The target is a MoaD/ThiS family protein from Caldinitratiruptor microaerophilus: MVIRLHGDLARAAGEHTARLSLESPLTVREVVTVLRGLYPGLGVGLDGRAGRVVVLRNRLPCLLDDPVTDGDLLDLIPEEP

The starting design is a 64-residue minibinder: SEEIFIVPRDHPNFEEILRIFREAAKKAGQPLIIRLRKDGRYIYIFFSDLSEEFKEALEELISQ

In silico complex, binder last:
């Protein structure tokens, strides 16, 4: 799967695109947890910062408990305060 | 070589394992190739193509 990091998230991560291979479905929440581990500078907690980051799955808004598969595209978009 | 780590999907060390491995990959100058599989409450993390330089960097980071 491909995760695009937008705005300051890309700067905090040091790259614009993260790639993960999923052998089974994960939730959006689990993918974000993996990204927080790989890129500690993100500091992205969707639960505590729901109004600060929008997650799109295949260009549509999604929920933290929505399933994601290896073919999916995620966009993490910081919201302005 | 390939390493497998098995953690509960909500285990607090899940993020730390990923952080340490990414730092080791950066020190070794190699890409970190990650595959994930969820089975029950466990998330299997597979790291591929780990070099000897990676293993040395990892040991250094773990020992602090």
């Amino acid at each position: 799967m491909v995760i695009r990091l937008h705005g300051d998230l890309a700067r905090a991560a040091g790259e614009h695109t993260a790639r993960l291979s999923l052998e089974s479905p994960l939730t959006v929440r689990e993918v974000v947890t993996v990204l927080r581990g790989l890129y500690p500078g993100l500091g992205v907690g969707l639960d505590g910062r729901a109004g600060r980051v929008v997650v799109l799955r295949n260009r549509l808004p999604c929920l933290l408990d929505d399933p994601v598969t290896d073919g999916d595209l995620l966009d993490l978009i910081p919201e302005e305060p | 070589s390939e390493e497998i780590f098995i953690v509960p999907r909500d285990h607090p060390n899940f993020e730390e394992i990923l952080r340490i491995f990414r730092e080791a990959a950066k020190k070794a100058g190699q890409p970190l190739i990650i595959r994930l599989r969820k089975d029950g409450r466990y998330i299997y993390i597979f790291f591929s193509d780990l070099s000897e330089e990676f293993k040395e960097a990892l040991e250094e980071l773990i020992s602090q």

The site on the target runs from a strand (R19 to L22), through a loop (E23 to T27), to a helical face bearing E30, T33, V34, R36, G37 and L38, with P40 just beyond. The binder lays its second strand alongside the target's strand and loop, and rests its first helix on the helical face.

Every structure and binding outcome here is a prediction, with no affinity measurement behind it. Each step mutates the parent sequence, meaning the best design up to that point.

Step 1. What does F46P do in the binder's third strand?

Result: The variant is predicted to bind far worse. F46 only grazes the target's E23, yet with proline there the binder has no reliable placement. Proline lacks a backbone NH and fits poorly in most strands, so the likely damage is to the binder's own fold.

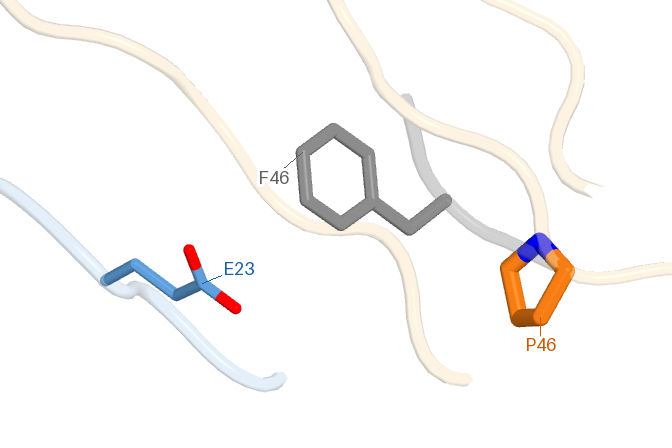
F46P overlaid on the parent's pose near target E23, with the old side chain in gray, the new one in orange and the target in blue. Throughout, dashed lines are the polar contacts of just the one model drawn; some don't hold up in repeat predictions, and the text doesn't count them.

Step 2. How does R35K fare in the second strand?

Result: Predicted binding is far worse. R35 lies against the target's S21 and forms a salt bridge with E23, whereas the lysine variant yields no convincing complex. The positive charge is preserved, which suggests that arginine's reach or its flat guanidinium group matters too.

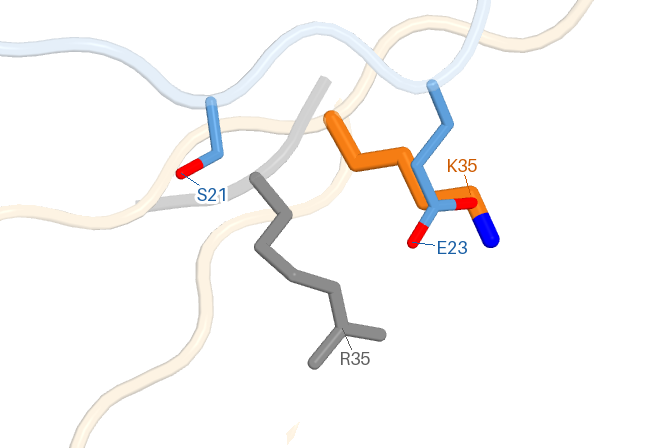
R35K overlaid on the parent's pose, beside target S21 and E23.

Step 3. What comes of R9A+L18V, in a loop and the first helix respectively?

Result: The pair is predicted to bind better, and this variant becomes the parent sequence. R9's salt bridge with the target's E30 goes, and alanine hardly reaches that residue. V18 meets the target's V34, G37 and L38, just as leucine did. Elsewhere, binder L32 gains contact with target L38 and binder R35 packs against target E23, while binder R22 leaves target Y39. Because the mutations arrive together, neither can take the credit alone.

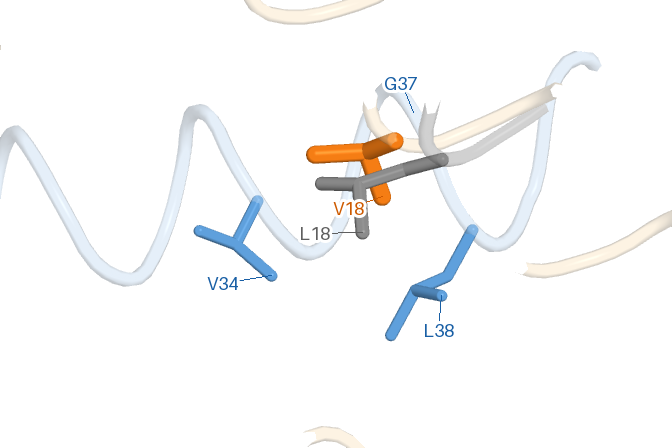
L18V with target V34, G37 and L38.

Step 4. What happens with K38N in the second strand?

Result: This design is predicted to bind far worse. K38 makes a backbone hydrogen bond to the target's S24, and its side chain lies along E30 in a salt bridge. With asparagine, the binder's position becomes uncertain. A short, neutral side chain cannot replace that charge pairing, which may explain the loss.

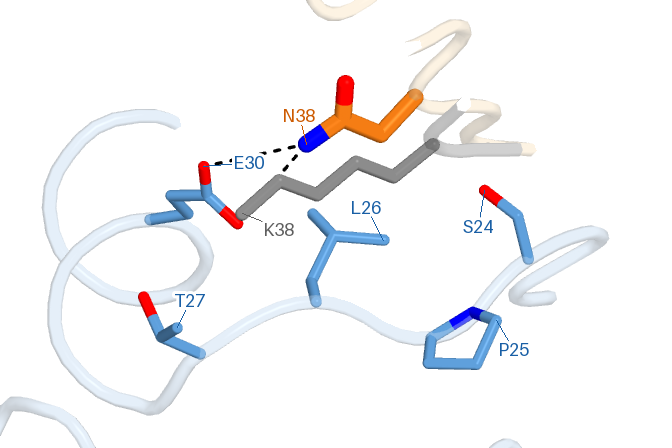
K38N beside target S24, L26 and E30.

Step 5. How does the first helix respond to F14V?

Result: The variant is predicted to bind worse. Valine touches the target's T33 as phenylalanine did, but binder L32 loses target L38, and binder I34 loses its backbone hydrogen bond with target S21. The smaller, beta-branched residue may shift how the whole binder sits.

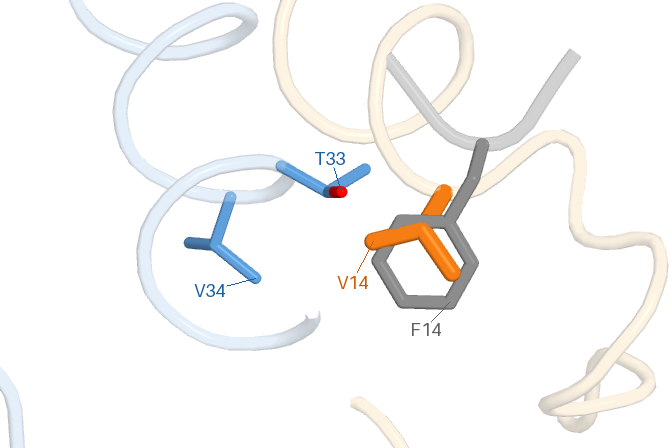
F14V next to target T33 and V34.

Step 6. What is the effect of L36R in the second strand?

Result: Binding is expected to be far worse. L36 pairs its backbone with the target's S21 and E23 and nestles its side chain among L22, L26 and V34. The arginine variant has no dependable binding arrangement, probably because a long, charged group is ill suited to this hydrophobic patch.

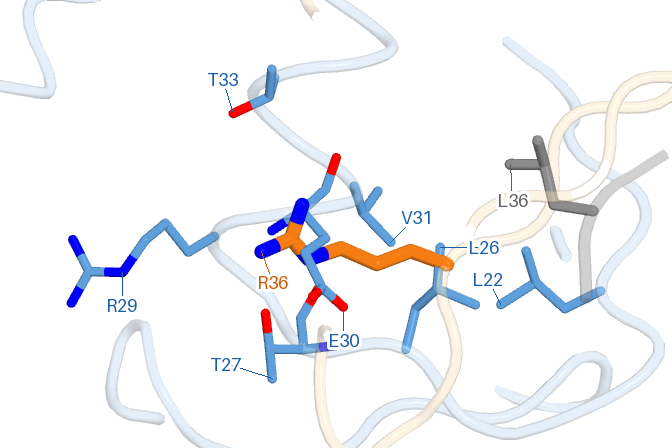
L36R overlaid on the parent's pose, among target residues including L22, L26 and E30.

Step 7. What about K38Y, further along that strand?

Result: It is predicted to bind far worse. Tyrosine keeps the backbone hydrogen bond to the target's S24 and leans on L26, but gives up lysine's packing and salt bridge with E30. Binder V18 also loses target V34, and binder L32 loses target L38. Together with K38N, this points to a need for a positive charge near E30.

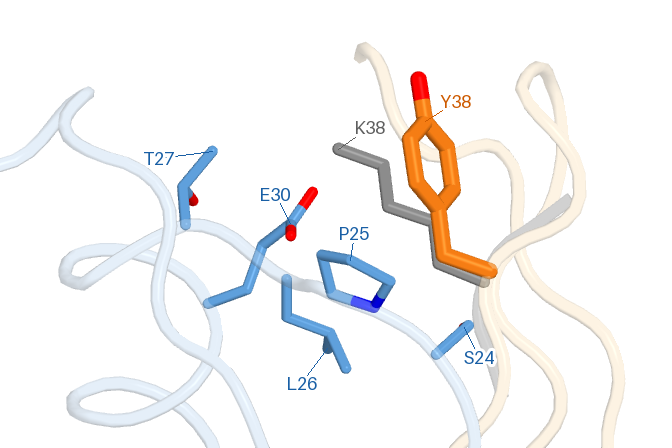
K38Y beside target S24, L26 and E30.

Step 8. How does R19N play out in the binder's first helix?

Result: The prediction is for far worse binding. The binder's R19 rests against the target's P40, and no trustworthy complex emerges with asparagine. The shorter side chain may fail to reach P40, and asparagine is also a poorer helix former.

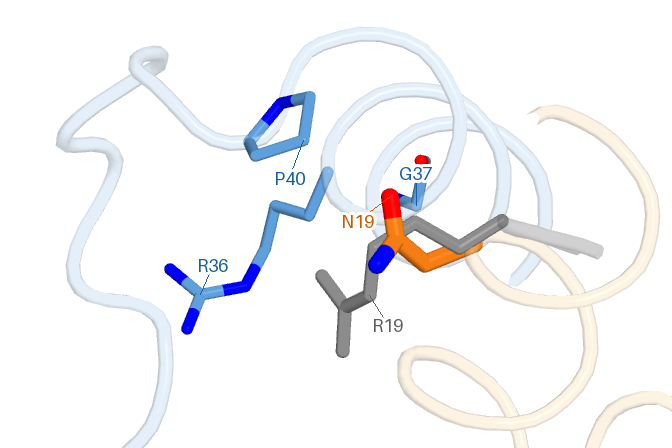
Binder R19N overlaid on the parent's pose, near target R36, G37 and P40.

Step 9. What does L36N do in the second strand?

Result: The variant is predicted to bind far worse. Leucine sat among the target's L22, L26 and V34, but with asparagine the binder finds no settled position. Since asparagine is neutral and near leucine in size, lost hydrophobic packing is a plausible explanation for both this and L36R.

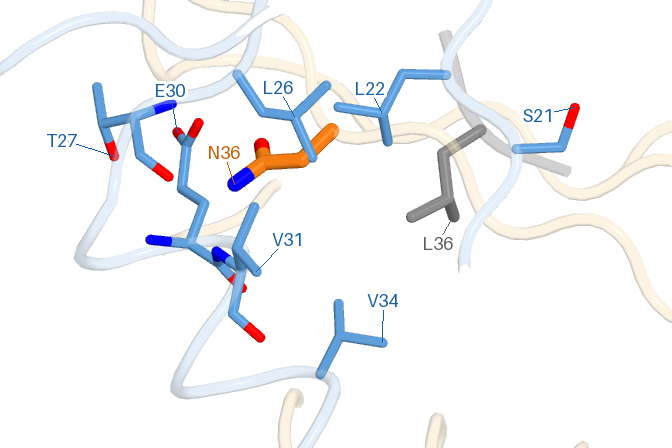
L36N overlaid on the parent's pose, with target residues including S21, L22, L26 and V34.

Step 10. How does R22I fare in the first helix?

Result: Modelled binding is far worse. R22 donates a hydrogen bond to the backbone of the target's L38 and lies against L38 and P40. The isoleucine variant cannot be placed with confidence, perhaps because its side chain is shorter and has no donor.

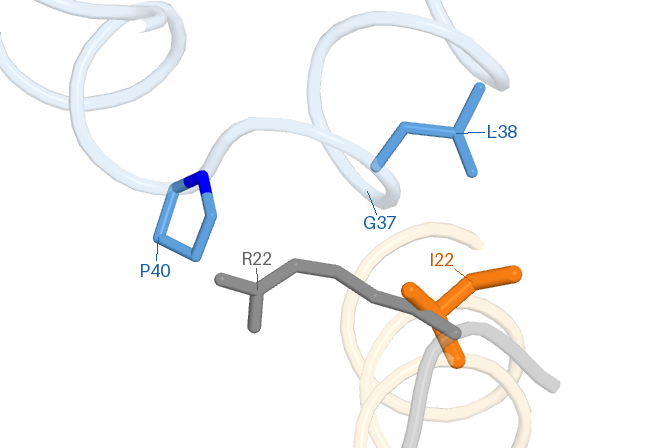
R22I with target G37, L38 and P40.

Step 11. What happens with R22M at the same position?

Result: This variant is predicted to bind worse. Methionine still touches the target's L38, but lacks arginine's hydrogen bond and its contact with P40. Binder L32 also parts from target L38, and the backbone bond between binder I34 and target S21 disappears. A flexible nonpolar chain seems to do only part of arginine's job.

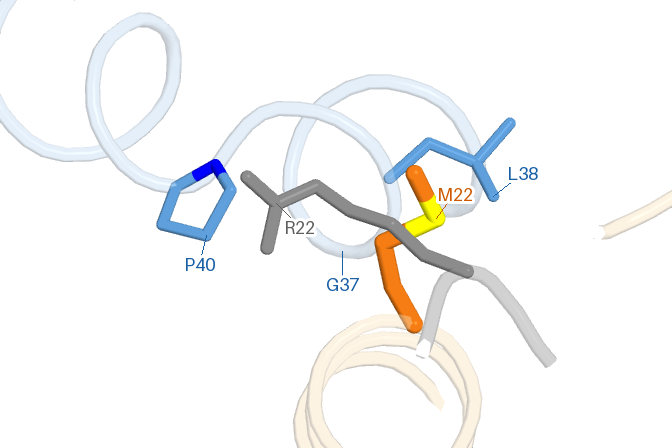
R22M with target G37, L38 and P40.

Step 12. And what does R22Q do there?

Result: It is predicted to bind far worse. Glutamine retains both the hydrogen bond and the packing with the target's L38, but misses P40. Binder V18 loses target V34, and binder L32 loses target L38. The hydrogen bond alone is apparently insufficient, and arginine's length and charge may both count.

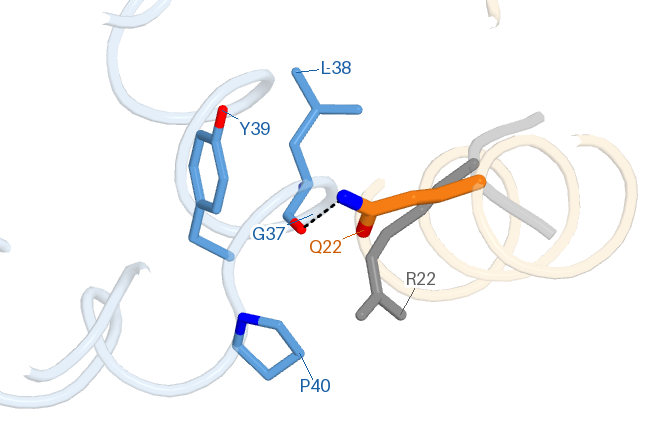
R22Q with target G37, L38, Y39 and P40.

Step 13. What is the effect of F14L in the first helix?

Result: The variant is predicted to bind about as well as the parent sequence, which stays in place. Leucine takes over phenylalanine's contact with the target's T33. Read alongside F14V, this suggests that size or shape matters more here than an aromatic ring.

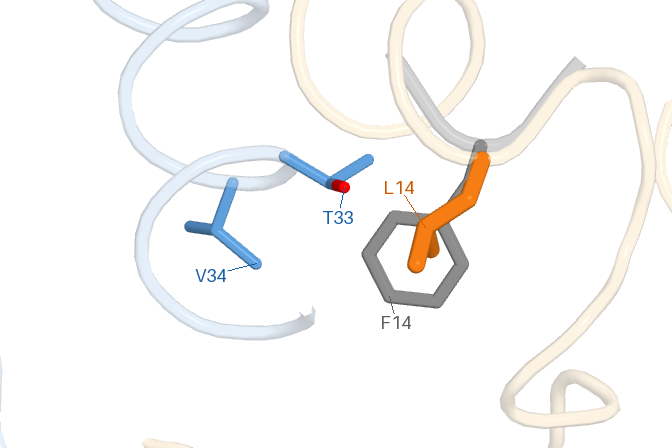
F14L next to target T33 and V34.

Step 14. How does the second strand respond to I34L?

Result: The design is predicted to bind better, and I34L joins the parent sequence. Like isoleucine, leucine pairs its backbone with the target's S21 and touches L38. What is new is a contact between the neighbouring binder I33 and target L20. Moving the side chain's branch away from the backbone may let this stretch settle more snugly.

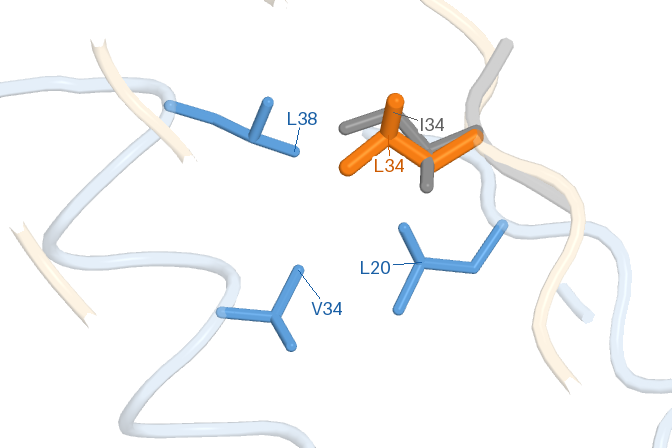
Binder I34L with target L20, V34 and L38.

Step 15. What comes of V18S in the first helix?

Result: Predicted binding becomes far worse. Valine covers the target's V34, G37 and L38, whereas the serine variant has no well-defined place on the target. A small polar side chain is probably a poor match for this nonpolar surface, which accommodates both leucine and valine.

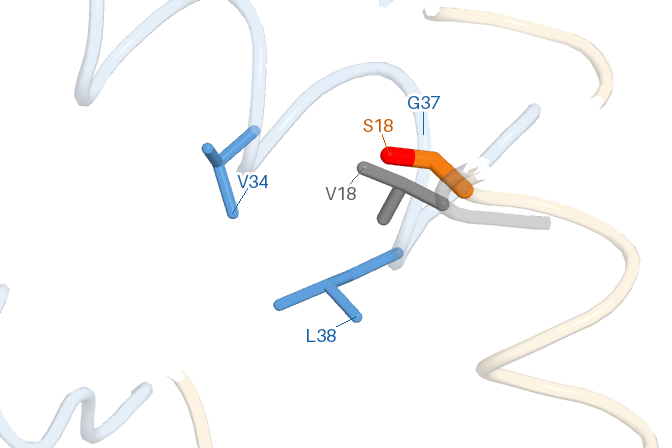
V18S overlaid on the parent's pose, facing target V34, G37 and L38.

Step 16. What does R37M do in the second strand?

Result: The variant is predicted to bind far worse. Methionine still lies against the target's E23 but cannot form arginine's salt bridge. Binder R22, L32 and I33 also lose touch with target P40, L38 and R19, respectively. Removing the charge may loosen the fit well beyond the mutated site.

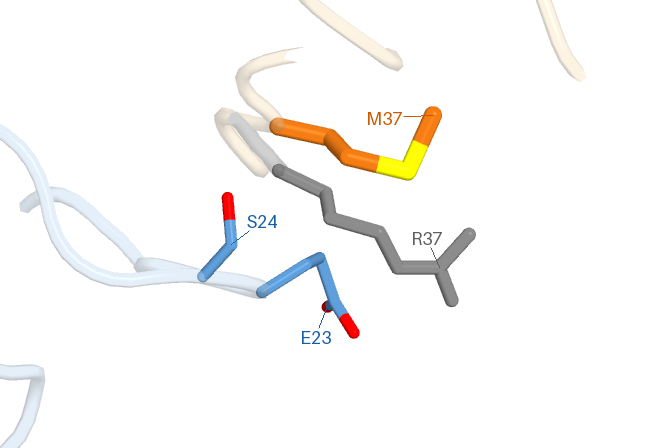
R37M beside target E23 and S24.

Step 17. How does L32P fare in the loop before the second strand?

Result: It is predicted to bind better and is carried into the parent sequence. Leucine rested on the target's L38, while proline only brushes the target's R19, L38 and Y39, so the contacts do not explain the gain. Proline might stiffen the loop in a useful shape.

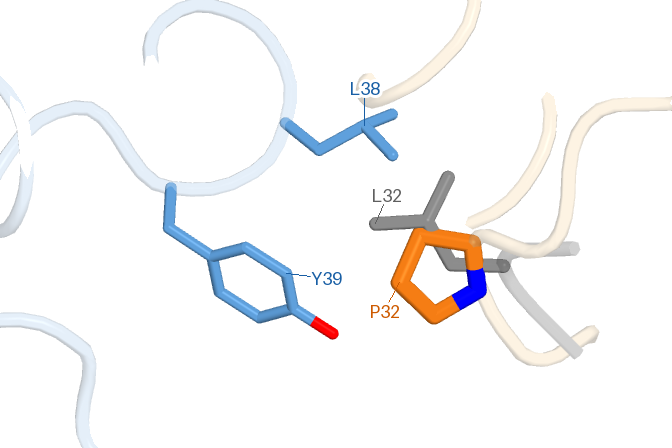
L32P near target L38 and Y39.

Step 18. What happens with L50I, in a loop after the third strand?

Result: Predicted binding is essentially unchanged, and the parent sequence keeps L50. Neither leucine nor isoleucine makes lasting contact with the target, consistent with a mild swap away from the interface.

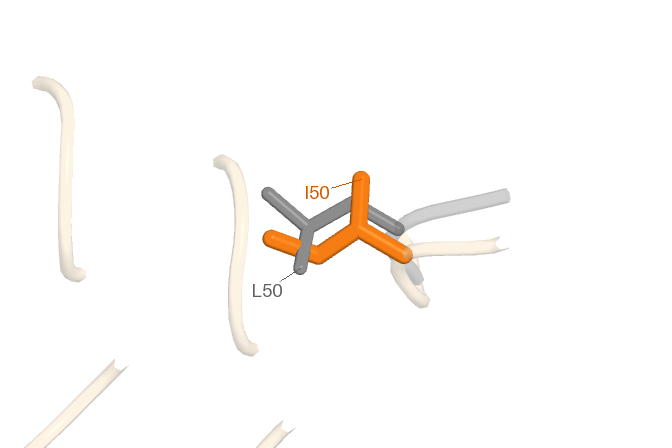
L50I, with no target residue close enough to be drawn.

The best design overall carries R9A+L18V+L32P+I34L. It has a confidently modelled interface and is predicted to bind far better than the starting design.

Its sequence is: SEEIFIVPADHPNFEEIVRIFREAAKKAGQPPILRLRKDGRYIYIFFSDLSEEFKEALEELISQ

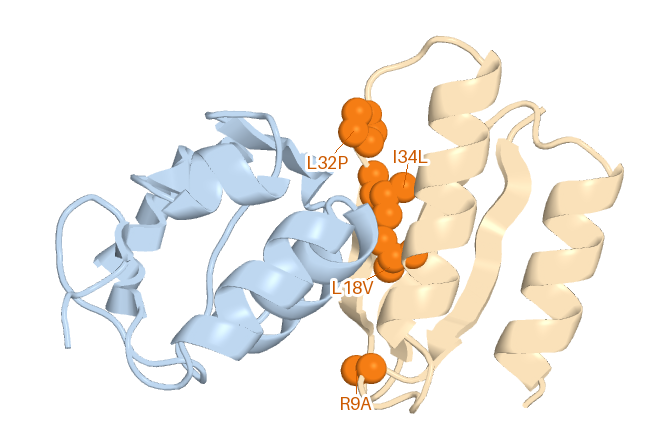
The whole final complex, with the target in pale blue, the binder in pale orange and the side chains that differ from the start as orange spheres.

For this target, the predictions favor a binder strand that pairs with the exposed backbone: binder positions 34 and 36 hydrogen-bond to target S21, position 36 also to E23, and position 38 to S24. Leucine suits position 34, against target L38, and position 36, in the patch formed by target L22, L26 and V34. Just before the strand, binder I33 meets target R19 and L20. Long, positive side chains are favored by the target's acidic residues, with arginines at 35 and 37 by E23 and lysine at 38 by E30, which binder I43 also touches. Not every salt bridge appears essential, since the best design lacks the one from position 9 and its R37 simply rests against E23.

On the binder's helix, the predictions favor phenylalanine or leucine at 14, a hydrophobic residue such as valine at 18, and arginine at 22 to span target L38 and P40. Arginine is also preferred to asparagine at 19, although it is not among the final contacts. Binder E15 pairs with target R36, but no step tests it.

The changes to avoid, by these predictions, are polar side chains at binder positions 18 and 36, valine at 14, neutral replacements at 22, 37 and 38, and even lysine at 35. Proline depends on its setting: it is favored in the loop at 32 and strongly disfavored in the strand at 46.